Client: An aspartate sits among tyrosines and leucines on the strands of my target, the head-to-tail stopper from Actinomycetes.

The target sequence is: MDYSSIYGLEGVYLEDSYVLSILETPGRFVFVLDAVLTPEHSQYRPPRPGEQYCYEQAHLDFEEVTEICWLRKVFSESRDATGSVDLGNIDTLTSNGNRYTITGDWGEVEVLSSKRPRFRLQGP

My starting nanobody is: QLQLVESGGGLVQAGGSMRLSCAASGTISNALLGWHRQAPGKQRELVAKIYEDVSFADDSVKGRFTISRDNTKNTVYLQMNSLKVEDTAVYYCAAVLSGRDRDVYWGQGTQVTVSS

Predicted starting complex, target first:
């Protein structure tokens, strides 16, 4: 997996993590995740009763973003009348220089950033 | 189960301002939080959402509405400025918590009516 070599994603399994929301603001592009942690992650705990994986809310955060280009956008946040947005998973995350390409059932987006993305669990 | 209670709605003249509050029965620090609205005869639509310090507002309200949160009070807010008649709706607070069910918790709603 191309993302497995990115610092900060050790012990995170994006292909089974759920994308809860995608947030675009000036200079930032953020995936809000219900993330799957593996035992290699420092915050790993055994799955709760009835859960297959260790799930923790987190985000994958692109900072110093200079350009966002949606090649394909399949979702509309207003389409889910229940307010629950399960956009699927992150199928691929690859980079070529400062250009990151992220894909999933929700679409395909290119993000230009001079910084590598950061994975952050809820708080501190 | 997490309970959400909205307040702050009512009647307001176009061009006015109003602040909605949503009190949660438990911690919301780990939640994706949002405000939705449903106008008569229309489907419920997202107004704004927030996760930690990152927020989004729908294009129809961008620049006029601001979502915020106070984790010490387990409360999420919607500040609504420059209100228009088309903002008339029932406004609902929503929260999404972690876990395989990824259940959405909804409040009962608060009516906002904007008169010309």
């Amino acid at each position: 997996m191309d993302y497995s070599s990115i610092y900060g994603l050790e012990g995170v399994y994006l292909e089974d993590s759920y994308v809860l929301s995608i947030l675009e603001t000036p200079g930032r592009f953020v995936f809000v995740l219900d993330a799957v942690l593996t035992p290699e992650h420092s915050q790993y705990r055994p799955p709760r009763p009835g859960e297959q994986y260790c799930y923790e809310q987190a985000h994958l955060d692109f900072e110093e973003v200079t350009e966002i280009c949606w090649l394909r956008k399949v979702f509309s946040e207003s389409r889910d009348a229940t307010g629950s947005v399960d956009l699927g998973n992150i199928d691929t995350l690859t980079s070529n220089g400062n250009r990151y390409t992220i894909t999933g059932d929700w679409g395909e987006v290119e993000v230009l950033s001079s910084k590598r993305p950061r994975f952050r669990l809820q708080g501190p | 189960q997490l309970q959400l209670v909205e307040s702050g709605g009512g009647l307001v003249q176009a061009g006015g301002s109003m602040r909605l509050s949503c009190a949660a029965s438990g911690t919301i620090s780990n939640a994706l939080l949002g405000w939705h609205r449903q106008a008569p005869g229309k489907q419920r639509e997202l107004v704004a959402k927030i996760y930690e310090d990152v927020s989004f507002a729908d294009d129809s309200v961008k620049g006029r509405f601001t979502i915020s949160r106070d984790n010490t009070k387990n409360t999420v807010y919607l500040q609504m400025n420059s209100l228009k008649v088309e903002d008339t709706a029932v406004y609902y607070c929503a929260a999404v918590l972690s876990g395989r069910d990824r259940d959405v918790y909804w409040g009962q709603g608060t009516q906002v009516t904007v008169s010309s």

How do they meet?

Consultant: That aspartate, target D34, forms a salt bridge with R102 in the binder's CDR3. CDR2 lies against target L23, V30 and V32, while CDR1 reaches target L20 and Q122. Every structure and binding outcome here is a prediction from a modeled interface, not a measurement. Numbering is sequential along each chain, and the parent is the best design so far.

Client: Say we put Y51R/V104P into the binder. Gain, loss, or no real change?

Consultant: A large predicted loss. In the parent, Y51 in CDR2 rests against target V32, Q57 and H59 and hydrogen-bonds to Q122, while V104 in CDR3 meets target G83 and S84. The mutant has no reliable placement, and either change could be responsible.

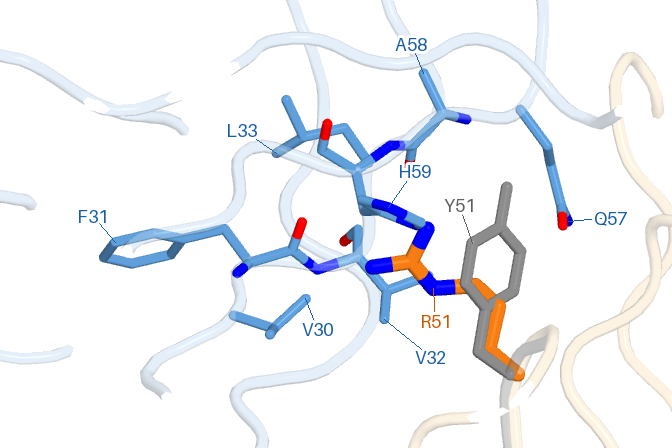
Y51R is overlaid on the parent's pose near target V32, Q57 and H59, with the old side chain gray, the new one orange and target residues blue. The close-ups each come from a single predicted structure, whose polar contacts are dashed; the text goes by what most predictions agree on, which may be fewer bonds.

Client: Does N30D give better affinity than the parent has?

Consultant: No, much poorer predicted affinity. N30 in CDR1 lies against target Q122, and with aspartate no convincing complex emerges. The two side chains are similarly shaped, so the added charge may be the trouble.

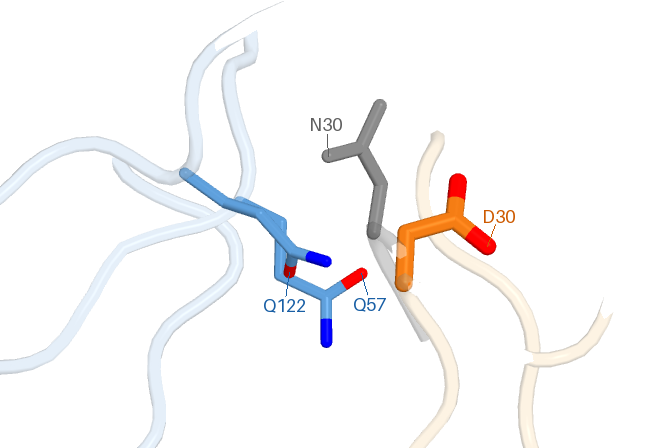
N30D is shown with target Q57 and Q122.

Client: Rank R100H/R102L against the parent: which binds more strongly?

Consultant: The parent, by a wide computed margin. Its R100 hydrogen-bonds to the target's G50 backbone and touches E51, and its R102 lies against target Y18 and L20 while pairing with D34. The mutant finds no dependable pose. Losing that salt bridge is a plausible cause, though both arginines change together.

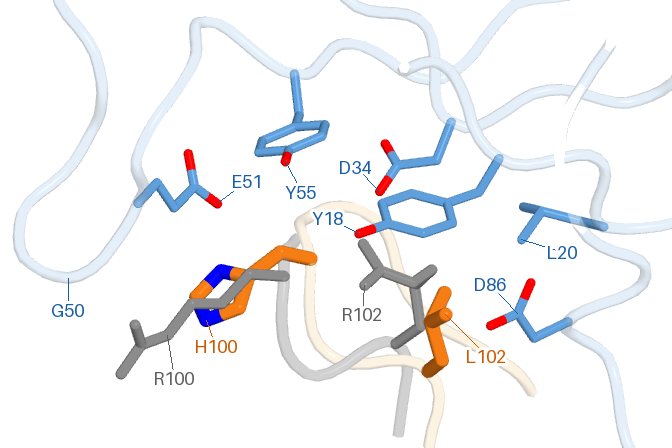
R100H/R102L is shown with target Y18, L20, D34, G50 and E51.

Client: Does binding get worse or better with F56E?

Consultant: Better, the prediction says, so this mutant becomes the parent. F56 in CDR2 leans on target E77, whereas glutamate hydrogen-bonds to the target's E24 backbone. Binder K49 also gains a bond to the backbone of target I22. These bonds apparently outweigh having a negative charge near E77.

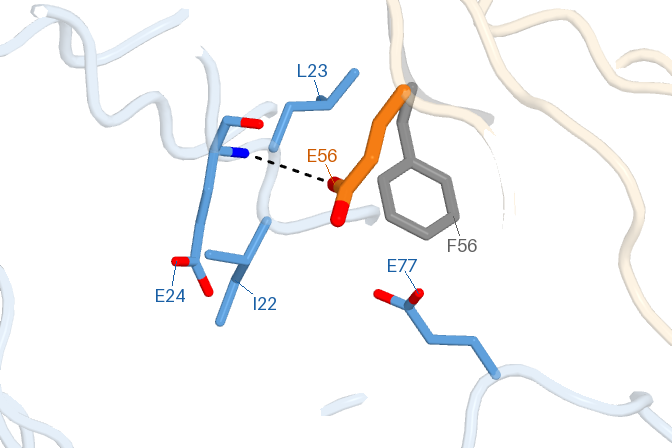
F56E is shown with target I22, L23, E24 and E77.

Client: What's D103N likely to do to binding?

Consultant: Likely nothing, as modeled, and the parent stays. Neither residue at this CDR3 position keeps a lasting contact with the target. Elsewhere, binder N30 gains hydrogen bonds while binder S98 loses its bond to target D34, shifts that may cancel.

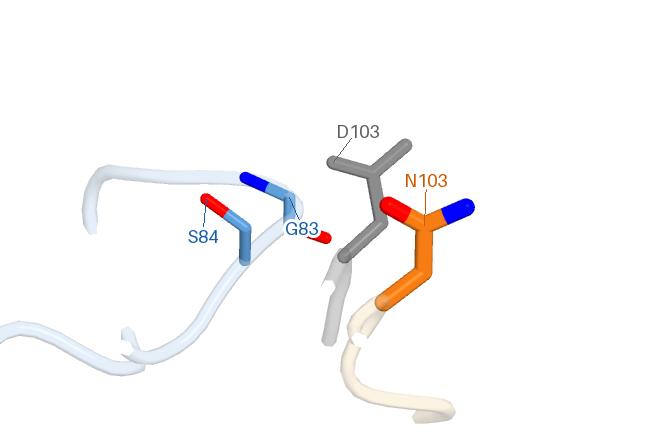
D103N is shown with target G83 and S84.

Client: Say we introduce S55T/R100G. Gain, loss, or no real change?

Consultant: No real change is predicted, so it isn't kept. Serine and threonine at binder position 55 both just graze target L23 and T25. R100 only brushes target E51 in this parent, and glycine makes a backbone hydrogen bond there without evident benefit.

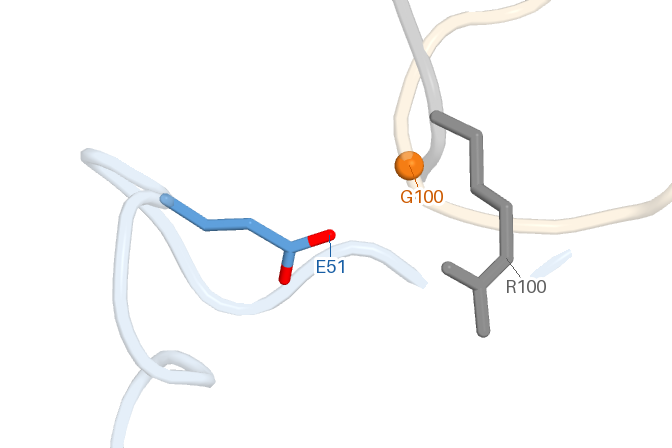
R100G is shown with target E51.

Client: Does S98G/R100G improve on the parent's affinity?

Consultant: Yes, predicted affinity is far better, and this is the new parent. Binder position 98 gives up its hydrogen bond to target D34 and its packing against Q57, but the G100 backbone now bonds to D34. Backbone bonds also form from binder G99 to target R48 and from binder N30 to target Q57. Three consecutive glycines may let CDR3 bend its main chain onto the target. R100G brings no gain alongside S55T, so S98G seems to matter, perhaps only in combination.

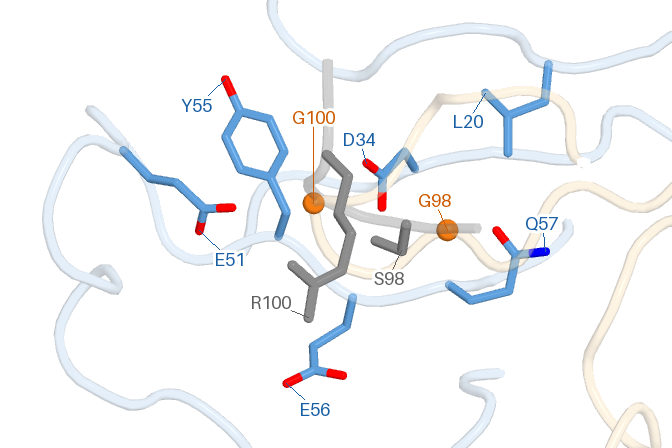
S98G/R100G is shown with target L20, D34, E51 and Q57.

Client: Which binds more strongly, K49A/R102I or the parent?

Consultant: The parent is predicted to. K49 in CDR2 hydrogen-bonds to target S21 and I22 and pairs with E77, while alanine scarcely reaches target L23. Binder I102 keeps the arginine's packing but cannot form the salt bridge to target D34. Either loss of polar contacts could explain the drop.

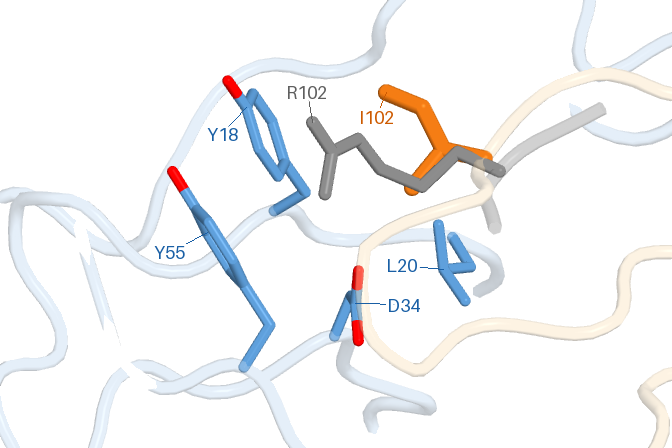
R102I is shown with target Y18, L20, D34 and Y55.

Client: Can you tell me whether binding gets worse or better with G100V?

Consultant: Much worse, by the prediction. This residue's backbone bond moves from target D34 to E51, and binder G99 loses its bond to target R48. A branched side chain probably disfavors the loop shape that glycine allows.

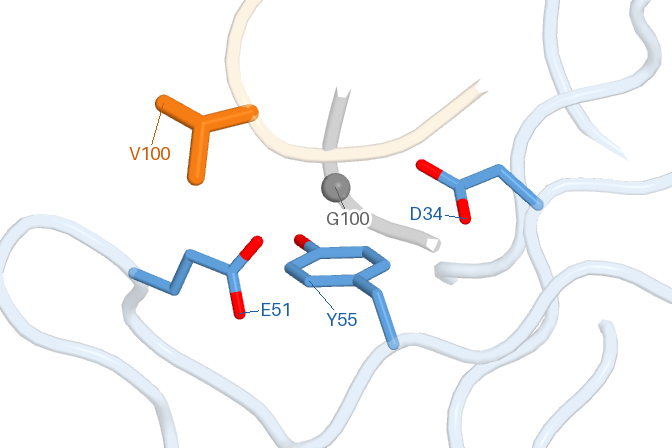
G100V is shown with target D34, E51 and Y55.

Client: What's L97F likely to do?

Consultant: It's expected to diminish binding. Leucine and phenylalanine at this CDR3 position both merely skim target Q57, so direct contacts don't explain it. Binder D101 does end up near target E51, which may add repulsion.

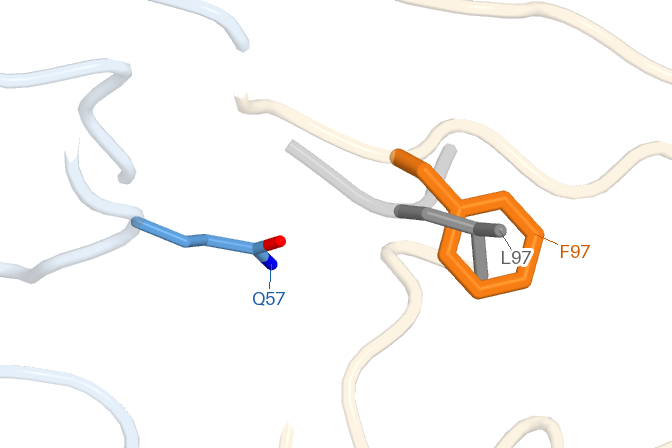
L97F is shown with target Q57.

Client: Say we build in L32F/Y51N. Gain, loss, or neither?

Consultant: A large computed loss. L32 in CDR1 fits against target L20 and S21, and binder Y51 covers target V32, Q57 and H59. The mutant can't be placed with confidence. Phenylalanine may crowd the first spot, or asparagine may leave the second underfilled.

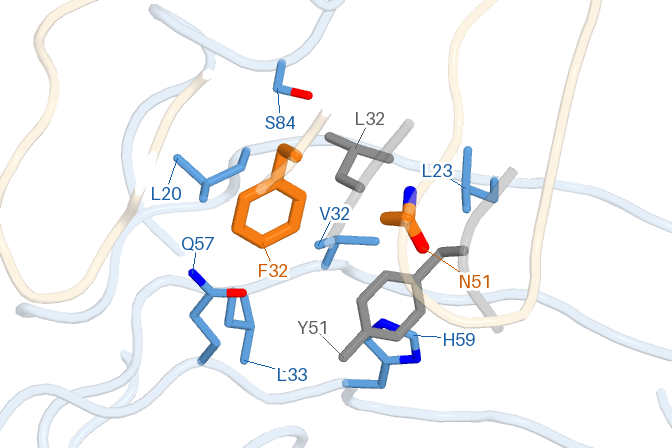
L32F/Y51N is shown with target L20, V32, Q57 and H59.

Client: Does L97R/V104T give better affinity than the parent has?

Consultant: No, predicted affinity is about equal, and the parent stays. Binder R97, like leucine, hardly meets target Q57. Where binder V104 rests on target G83, the similarly sized threonine hydrogen-bonds to that backbone and touches T82, seemingly an even trade.

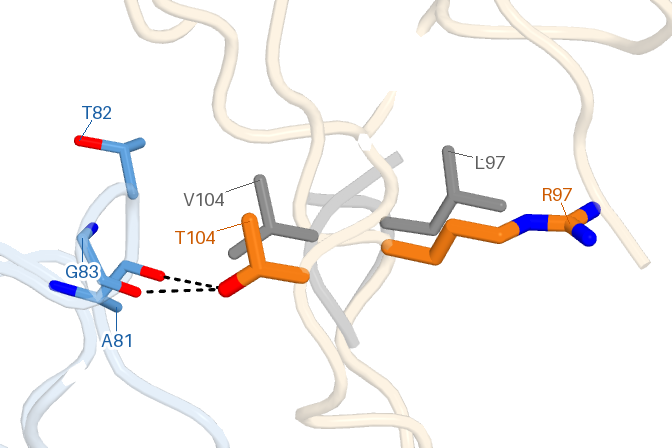
L97R/V104T is shown with target A81, T82 and G83.

Client: How does A31I/R102F rank against the parent?

Consultant: The parent is predicted to bind far more strongly. Binder position 31 only grazes target Q57 either way. F102 still covers target Y18 and L20 but loses D34, and the hydrogen bonds from binder Y51 and E52 to target Q122 and from binder G99 to target R48 disappear. New contacts from framework L46 to target S78 don't appear to compensate. I suspect the missing arginine, but A31I may contribute.

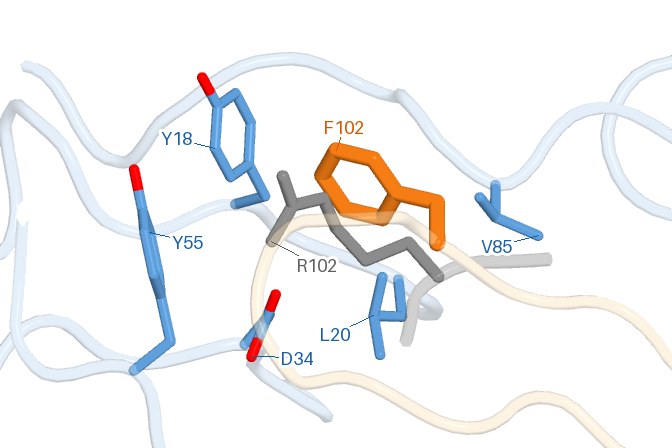
R102F is shown with target Y18, L20, D34 and V85.

Client: Is binding worse or better with S55F?

Consultant: Most likely neither, as computed, so it isn't kept. Like serine, the ring only brushes target L23 and T25, suggesting that little of its surface gets buried.

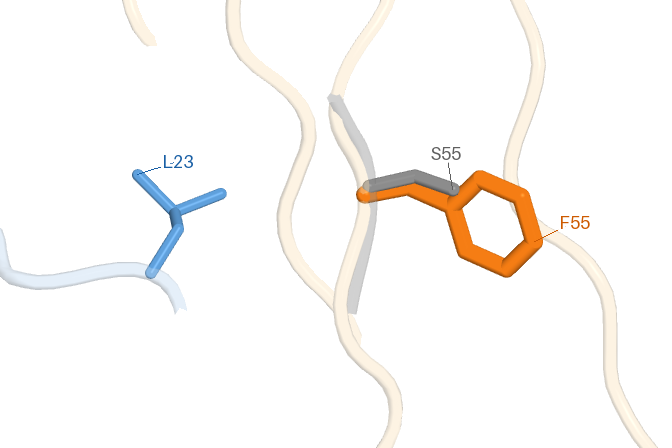
S55F is shown with target L23.

Client: What's Y51R likely to do by itself?

Consultant: Sharply diminish predicted binding. The tyrosine packs against target V32, Q57 and H59 and bonds to Q122, whereas arginine yields no trustworthy pose. A flexible, charged chain probably can't replace the ring on this partly nonpolar patch.

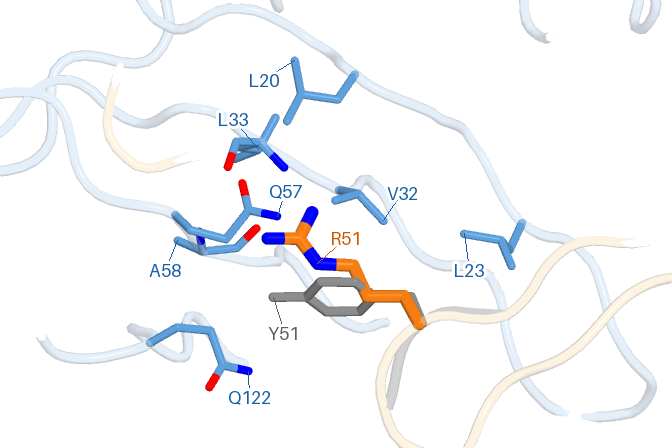
Y51R is overlaid on the parent's pose near target L23, V32, Q57 and Q122.

Client: Say we make G100H. Gain, loss, or no real change?

Consultant: A large predicted loss. Histidine hydrogen-bonds to target D34, as the glycine backbone does, and adds packing against target Y18, E51 and Y55. But binder G99 loses its backbone bonds to target D34 and R48, and binder L32 comes off target L20. As with valine, fitting a side chain here seems to displace the loop.

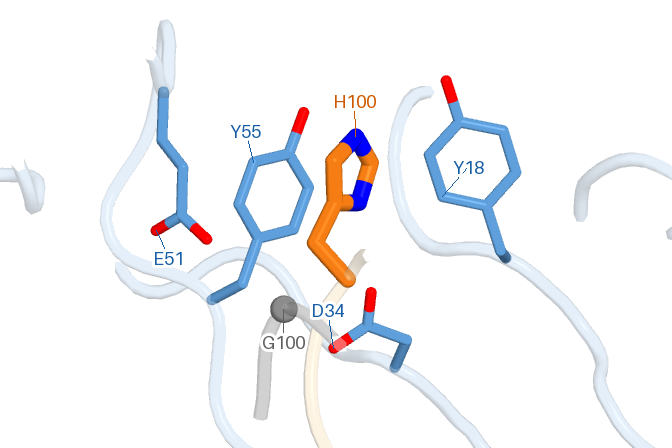
G100H is shown with target Y18, D34, E51 and Y55.

Client: Does S55E/G98A give better affinity than the parent has?

Consultant: No, far poorer modeled affinity. Binder position 55 stays at the fringe. A98 gains packing and a backbone bond with target Q57, which glycine only skims, yet binder G99 loses its bond to target D34. Since position 55 tolerates other residues, the added methyl is the likelier cause, though the new charge isn't ruled out.

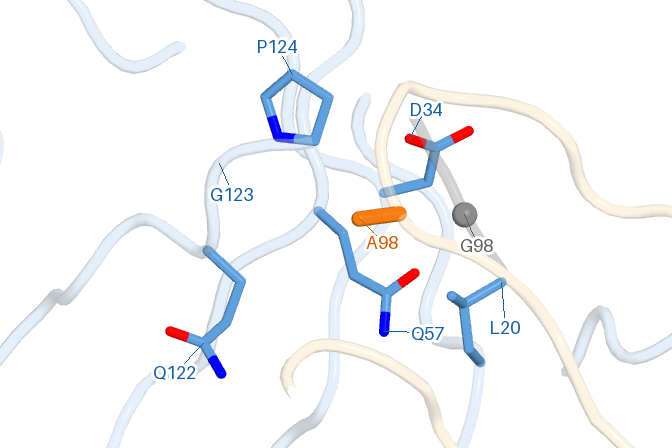
G98A is shown with target L20, D34, Q57 and Q122.

Client: Which design comes out best overall?

Consultant: F56E/S98G/R100G, predicted to bind far better than the start, with moderate confidence in its interface.

Its sequence is: QLQLVESGGGLVQAGGSMRLSCAASGTISNALLGWHRQAPGKQRELVAKIYEDVSEADDSVKGRFTISRDNTKNTVYLQMNSLKVEDTAVYYCAAVLGGGDRDVYWGQGTQVTVSS

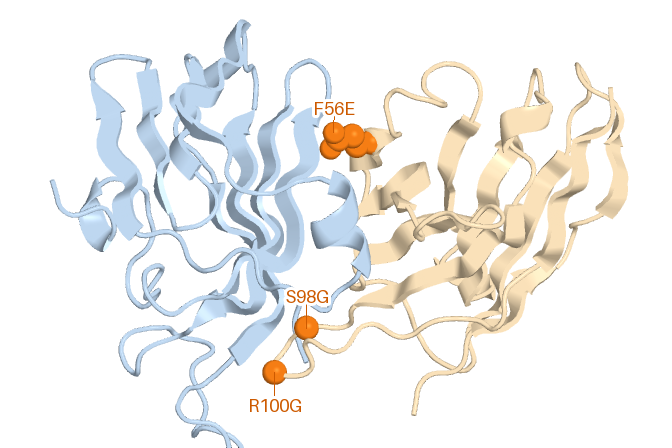
The final complex shows the target in pale blue and the binder in pale orange, with the side chains changed by F56E/S98G/R100G as orange spheres.

Client: So what does this target want from a binder?

Consultant: The predictions favor a CDR3 that meets target D34 with both charge and backbone: arginine at 102 for the salt bridge and for packing against target Y18 and L20, and glycines at 98 through 100 for main-chain hydrogen bonds. In CDR2 they favor tyrosine at 51 over target V32 and H59, lysine at 49 toward target S21 and E77, and glutamate at 56 to accept a hydrogen bond from the target's E24 backbone. The support for binder K49, G98 and R102 comes only from paired changes.

Binder position 55 tolerates threonine or phenylalanine, and 103 tolerates asparagine, without gain. The predictions argue against aspartate at 30, arginine at 51, phenylalanine at 97, and added bulk in the glycine stretch, even when it makes new contacts.